The target is a Tyr recombinase domain-containing protein from Eubacteriales.

Target sequence: MNKKTVALTDQQYIDIITSIKSGFCHAGREYKPNERIATALTLEANLGLRISDILQLHYCDIIKDGDRYRLNISEIKTGKERIFTVPEEIREYINDYRIGNHMTEQQHLFDLSERQIQKHLLHLDNLKMTA

Starting antibody, VH and VL, each numbered sequentially along its own chain: VH: DVQLQESGPSLVKPSQTLSLTCSVTGDSVTSNYWSWIRKFPGNRLEYMGYVKDSGTAEYNPSLKSRISITRDTSKNQYYLDLNSVTTEDTATYYCANRRGQYWGQGTLVTVSA VL: DIVLTQSPATLSVTPGNSVSLSCRASQSVILFLHWYQQKSHESPRLLIKYADTRISGIPSRFSGSGSGTDFTLSINSVETEDFGMYFCQQSFLGIYTFGGGTKLEIK

Predicted starting complex, target first:
């Protein structure tokens, strides 16, 4: 008998991101649209980085290397250096976000805490990924 | 302000090479990724490929054996060459930047004996 | 290739009414889905990027929604200038692909 792993599907995770981006109601409480949290989670889903590493990013950390873009991350939890290829479409998405929010390349992309993100995820709990 | 203009033949015979030019004004051909897109009779759009700021191109796999997209930085132009055309290549051809912000007017190319 | 299936193929509407156009992807494109308008004898015009982000200068009656595999373009109170073809396009995986289009025409 094949039992489904209870990880959220890509669609379920995207639905959570969409709800956060457009705003939602939970237990009679209205949560306003939050582009920052939605963008951070979109990057987590596309880059395979931990959310804690996403929250430390600056746009200038993305370096053009020949025909590719790369990101060198010192992982907060392990201290390990990792190098990620950033697809061009993802780099453009990040830069559109930065410019639209009037940020310099040297600013943190996200002025957020993990706790703020976790709070939103808990309220969308029936869509939360299960390991 | 960025403007794109396609030029080239409107009629090409089967088995020949279709060659089109896109002239770019208001931006450098090295400051963007530039694409060719075609619209067949019946309103189907096909993304043919694009050339990167490095000069390297990415192609639709269905065309990869027949297509070349190149650029000339001194003329601020980029080009489409499509080899061994058939009547199925009859379409309106557009130049555009990769992100679809700027488009040429389109040029109808008919492939006919 | 990611196949984008648009429905309906043709949509007849009286100006002033609202409509929704559907685009479904053969696999998830996350949010990397864009909408174009093409009127007769014109080049395509980008309306919406990243599923829901309206391009500067596009009227607010146009809106996009959806994610993953199911996307919608909505036009509230259709105006006579809105008639034409509408295409979705993905930029997530492999070569970019377009949907087959929806023709929006006057009823």

Everything below, the structures as well as the binding outcomes, comes from computation; nothing was measured at the bench.

The first trial is VH S54D. If this substitution is applied to the binder, binding is predicted to go down, and by a lot. Ser54 sits in CDR-H2, where it hydrogen-bonds to the target's Asp67. With Asp in its place, the model no longer settles on a dependable position for the residue, so there is no new contact to read. The likely problem is charge: a small polar group facing an acid has become a second acid, and the two should repel. The starting design stays the running best.

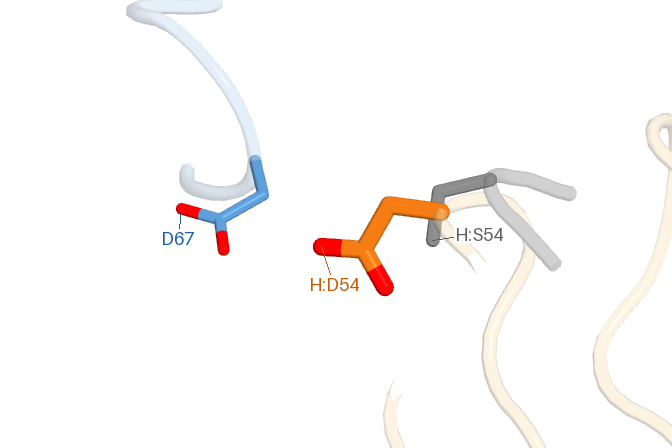
VH S54D, with the old side chain in gray, the new one in orange and the target's Asp67 in blue. These views use one predicted model apiece and draw its polar contacts as dashes; the text counts only contacts that most of the models share.

Now, when it comes to VH R99N, predicted binding to the target gets worse. Arg99 is in CDR-H3. It lies against the target's Glu92 and forms salt bridges with both Glu92 and Asp96. Asn99 is shorter and uncharged, and it only grazes Glu92. Nearby, VH Arg98 also ends up close to the target's Arg91, positive near positive. Losing a long, positively charged side chain between two acids probably accounts for much of the drop. Arg99 stays.

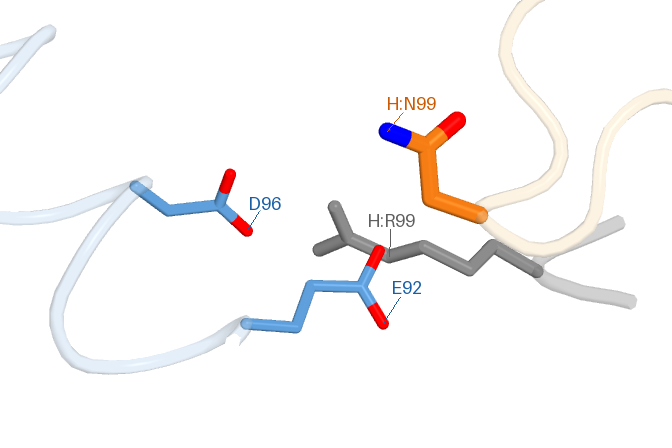
VH R99N, shown with the target's Glu92 and Asp96.

VL Y50V + VL Y96K vs. the running best (predicted binding): advantage to the running best. Tyr50 is in CDR-L2 and packs against the target's Tyr93; Val50 still does. Tyr96, in CDR-L3, hydrogen-bonds to and packs on Glu89, while Lys96 forms a salt bridge with that same acid. Meanwhile VH Arg98 loses its salt bridge with Glu88, and VH Asp53 is no longer crowded against Asp67. One reading is that the new charge pair doesn't repay two lost aromatic rings, but the trial can't say which substitution does the damage. Neither is kept.

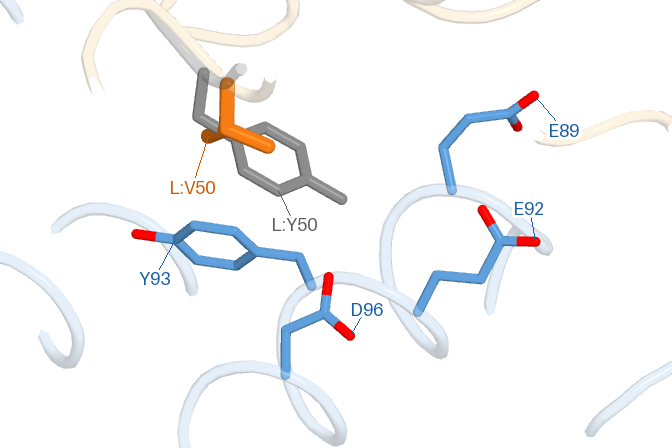
VL Y50V, shown with the target's Glu89, Glu92, Tyr93 and Asp96.

Binding was evaluated for VH R99F + VL Y50N, which is predicted to hurt binding badly. The running best has Arg99 bridging to Glu92 and Asp96, and Tyr50 packed on Tyr93. In the variant neither Phe99 nor Asn50 gets a reliable placement, so its contacts can't be described. Phe does keep bulk at position 99, but it has no charge to offer the two acids, which plausibly contributes. The two effects can't be separated here, and both substitutions are dropped.

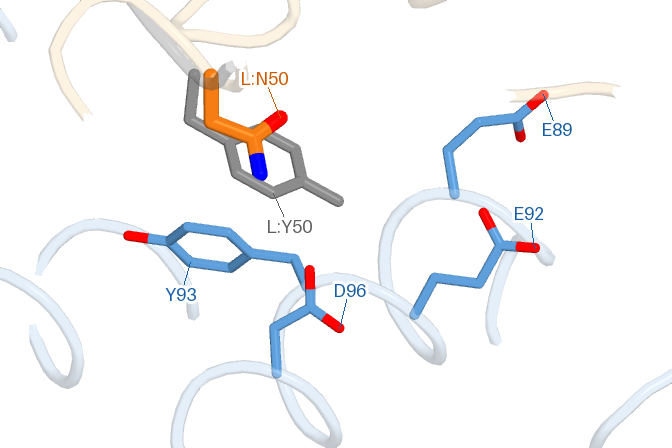
VL Y50N, with the variant laid onto the earlier design's pose, near the target's Glu89, Glu92, Tyr93 and Asp96.

VL Y50L comes next, on its own. The grip of this variant on the target is predicted to loosen severely. Tyr50 packs on the target's Tyr93, and the model finds no trustworthy placement for Leu50. Leu is greasy and a fair size, so simply being hydrophobic doesn't seem to be enough here. What it lacks is the aromatic ring and the hydroxyl, and either could matter. Tyr50 remains.

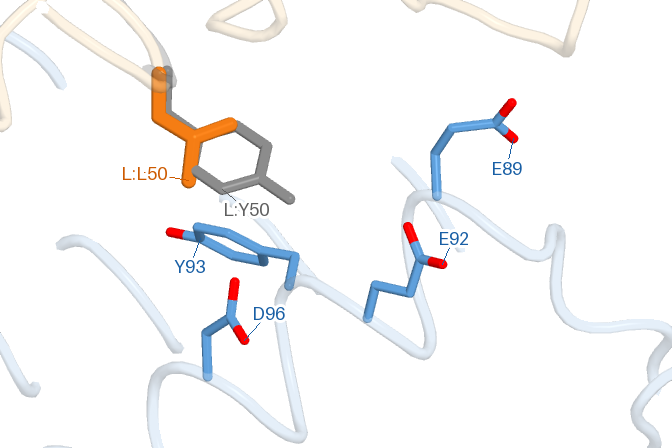
VL Y50L, shown with the target's Glu89, Glu92, Tyr93 and Asp96.

If VH R99S + VL Y50W is applied to the binder, binding is predicted to go down. Trp50 looks busy: it packs on the target's Glu92, Tyr93 and Asp96 and hydrogen-bonds to Glu89. Ser99, though, merely skims Glu92, and Arg99's salt bridges are gone. Around them, VH Thr56 now packs on Asp67 and VH Arg98 packs on Glu88 but loses its salt bridge there. VL Tyr96 gives up its hydrogen bond to Glu89. The missing charge at position 99 is a reasonable suspect, but Trp50 was never tried alone, so its own effect is unknown. The running best doesn't change.

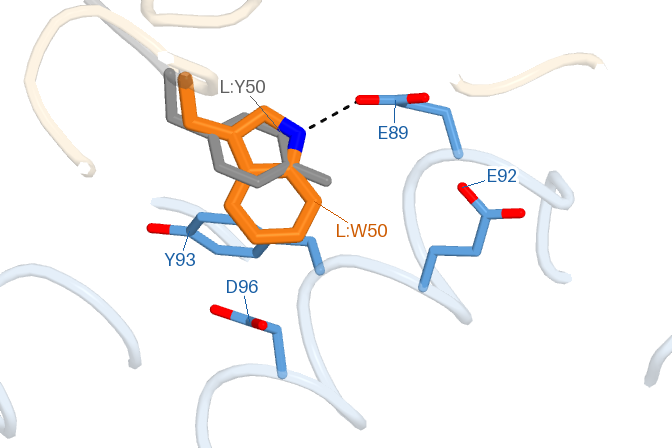
VL Y50W, shown with the target's Glu89, Glu92, Tyr93 and Asp96.

Now, when it comes to VL Y50S, predicted binding to the target gets far worse. Ser keeps a hydroxyl but loses the whole ring that Tyr50 lays against Tyr93, and the model can't place it with any assurance. A side chain this small probably leaves that aromatic neighbor without a partner. Tyr50 is retained once more.

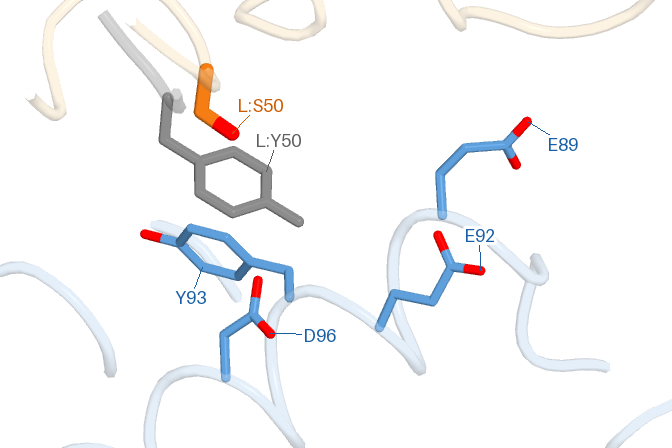
VL Y50S, shown with the target's Glu89, Glu92, Tyr93 and Asp96.

VH R99L + VL I30N vs. the running best (predicted binding): a large advantage to the running best. Arg99 does the charge pairing with Glu92 and Asp96 described above. Ile30, in CDR-L1, packs on the target's Ile14. Neither Leu99 nor Asn30 has a dependable modelled position. The pair puts a greasy side chain near acids and a polar one near a greasy residue, a mismatch at both ends, though how the loss divides between them is open. Both are discarded.

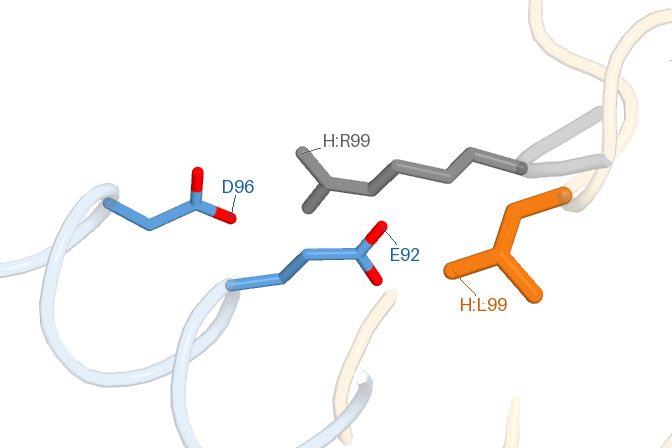
VH R99L, with the variant laid onto the earlier design's pose, near the target's Glu92 and Asp96.

Binding was evaluated for VL S91G, which is predicted to help binding. Position 91 is in CDR-L3, and both Ser91 and Gly91 make only slight contact with the target's Glu89. Elsewhere, VL Leu93 now packs on Pro87, while VH Arg98 loses a salt bridge with Glu89. That is one gain and one loss, and the contacts don't really explain the result. Gly91 is carried forward in the new running best.

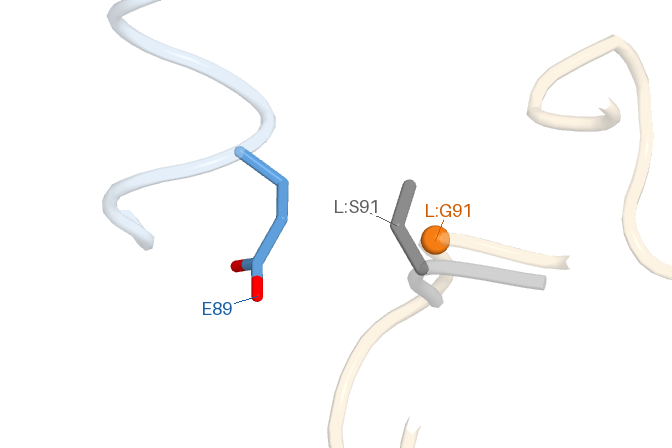
VL S91G, shown with the target's Glu89.

The next trial starts from that design and is VL D52Q + VL G91H. The variant's grip on the target is predicted to loosen. Asp52, in CDR-L2, packs on the target's Lys21 and forms a salt bridge with it. Gln52 still packs there and adds a hydrogen bond to Ser22, but it can't form the salt bridge. His91 touches Glu89 as lightly as Gly91 did. VH Arg98 regains its salt bridge with Glu89, and VL Leu93 leaves Pro87. Giving up a negative charge beside a lysine is a plausible cost, though His91 may share the blame. Asp52 and Gly91 stay.

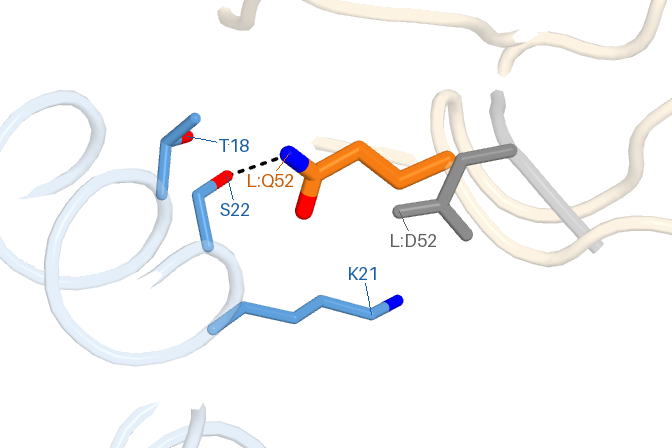
VL D52Q, shown with the target's Thr18, Lys21 and Ser22.

If VH R98K + VL L31P is applied to the binder, binding is predicted to go up. In CDR-H3, Arg98 has salt bridges with the target's Glu88 and Glu92; Lys98 has them with Glu89 and Glu92. In CDR-L1, Leu31 only brushes Ile17, Lys21, Thr42 and Tyr93, whereas Pro31 packs on Thr42 and Tyr93. VL Ser67 loses its hydrogen bond to Thr18. The positive charge is preserved at 98 and the contact at 31 is firmer, which may be why the pair does well, but the credit can't be split. Both join the running best.

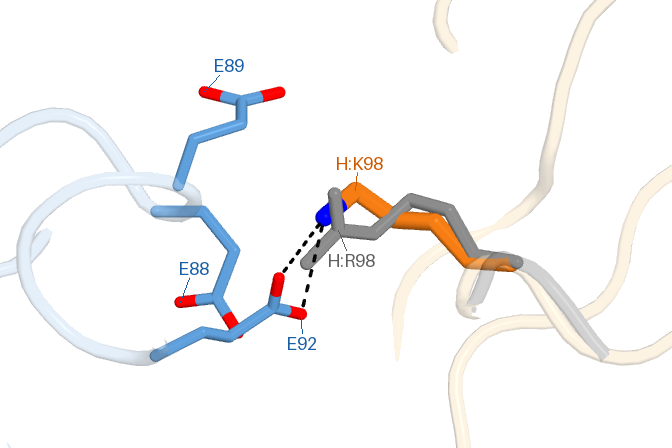
VH R98K, shown with the target's Glu88, Glu89 and Glu92.

Now, when it comes to VL F32L + VL A51W, predicted binding to the target gets better. Phe32, in CDR-L1, packs on Glu89, Ile90 and Tyr93, while Leu32 keeps only Glu89. Ala51, in CDR-L2, has no steady contact with the target; Trp51 packs on Lys21. Within CDR-L1, Ser28 now packs on Ile14, Ile30 on Ile17 and Pro31 on Ile90. The large new surface at 51 may outweigh what position 32 gives up, but that is a guess, since the two weren't tested apart. Both are carried forward.

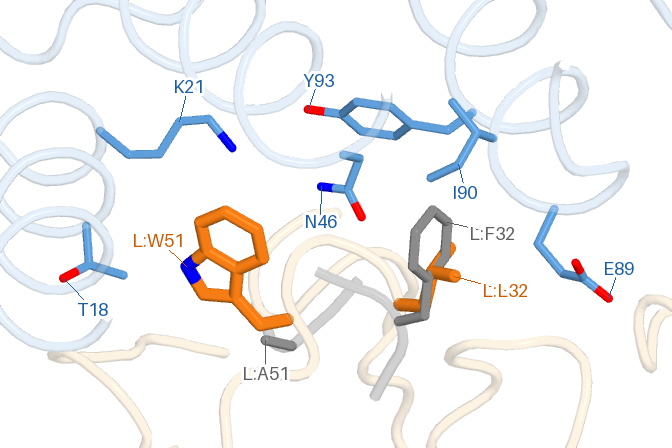
VL F32L + VL A51W, shown with the target's Thr18, Lys21, Asn46, Glu89, Ile90 and Tyr93.

VH T56I + VL I30V vs. the running best (predicted binding): a tie, more or less. Thr56, in CDR-H2, hydrogen-bonds to the target's Asp67; Ile56 packs on it instead, and VH Glu58 comes close to that same acid. Val30 still packs on Ile14, and its backbone keeps the hydrogen bond to Asn46, but the contact with Ile17 goes. Val is just a slightly smaller version of Ile, so a mild effect there would be no surprise. The running best keeps Thr56 and Ile30.

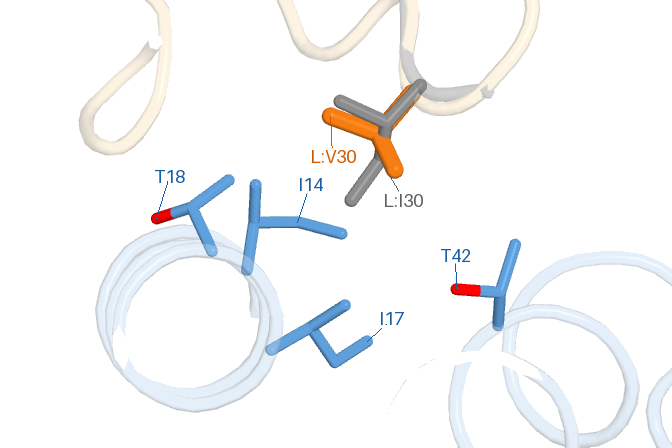
VL I30V, shown with the target's Ile14, Ile17, Thr18 and Thr42.

Binding was evaluated for VH S54D + VL P31L, which is predicted to hurt binding badly. Ser54's hydrogen bond to Asp67 gives way to faint contact between Asp54 and Lys64, Gly66 and Asp67. Pro31 packs on Thr42, Ile90 and Tyr93; Leu31 barely meets Thr42. VH Tyr33 gains a hydrogen bond to Glu88 and VL Ser67 one to Gln11, but VL Ser28 and Ile30 lose their packing on Ile14 and Ile17 respectively. VH Asp53 also moves out of Asp67's immediate reach. Acid facing acid at position 54 fits the outcome, as it did when S54D was tried alone, though P31L may add to it. Neither is kept.

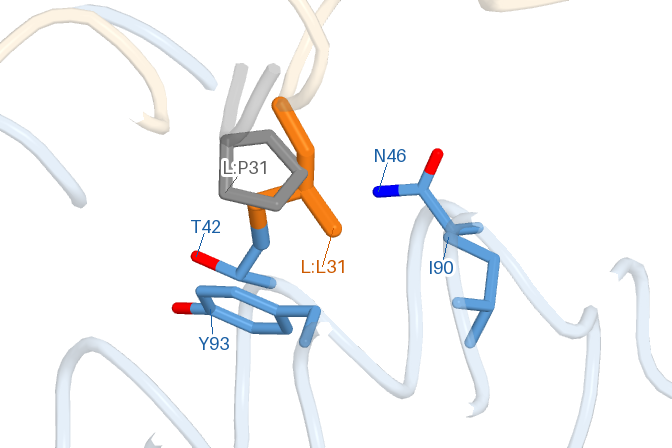
VL P31L, shown with the target's Thr42, Asn46, Ile90 and Tyr93.

That leaves the design from the F32L + A51W trial as the overall best, predicted to bind far better than the start. It carries VH R98K and VL L31P, F32L, A51W and S91G.

Final sequence: VH: DVQLQESGPSLVKPSQTLSLTCSVTGDSVTSNYWSWIRKFPGNRLEYMGYVKDSGTAEYNPSLKSRISITRDTSKNQYYLDLNSVTTEDTATYYCANKRGQYWGQGTLVTVSA VL: DIVLTQSPATLSVTPGNSVSLSCRASQSVIPLLHWYQQKSHESPRLLIKYWDTRISGIPSRFSGSGSGTDFTLSINSVETEDFGMYFCQQGFLGIYTFGGGTKLEIK

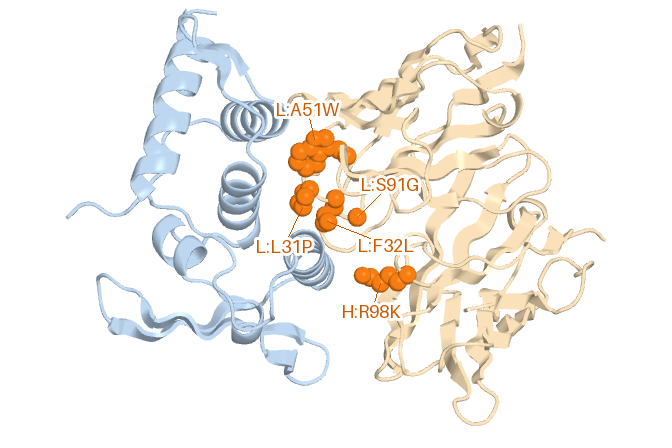
The whole final complex, with the target in pale blue, the binder in pale orange and the side chains that differ from the start as orange spheres.

So what does this target want from a binder, going by the predictions? Mostly, positive charge over its acidic helix. VH 99 favors Arg, which pairs with Asp96 and lies against Glu92. Asn alone is predicted to be worse, and Ser, Phe and Leu all appear in losing pairs. VH 98 also faces those acids, and Lys does well there, though it was tested only alongside L31P.

VL 50 favors Tyr against the target's Tyr93. Leu and Ser each fail badly on their own, Val and Asn sit in losing pairs, and Trp remains unresolved.

Near Asp67, VH 54 should stay small and polar, and an added acid is the thing to avoid. VH 56 seems more tolerant. Near Lys21, an acid at VL 52 looks useful, and a broad aromatic at VL 51 is promising; both readings come from paired substitutions. VL 30 suits a greasy side chain beside Ile14 and Ile17, with Val looking about as good as Ile. Pro at VL 31 appears favorable, again only from pairs. Gly at VL 91 is predicted to help, for reasons the contacts don't reveal.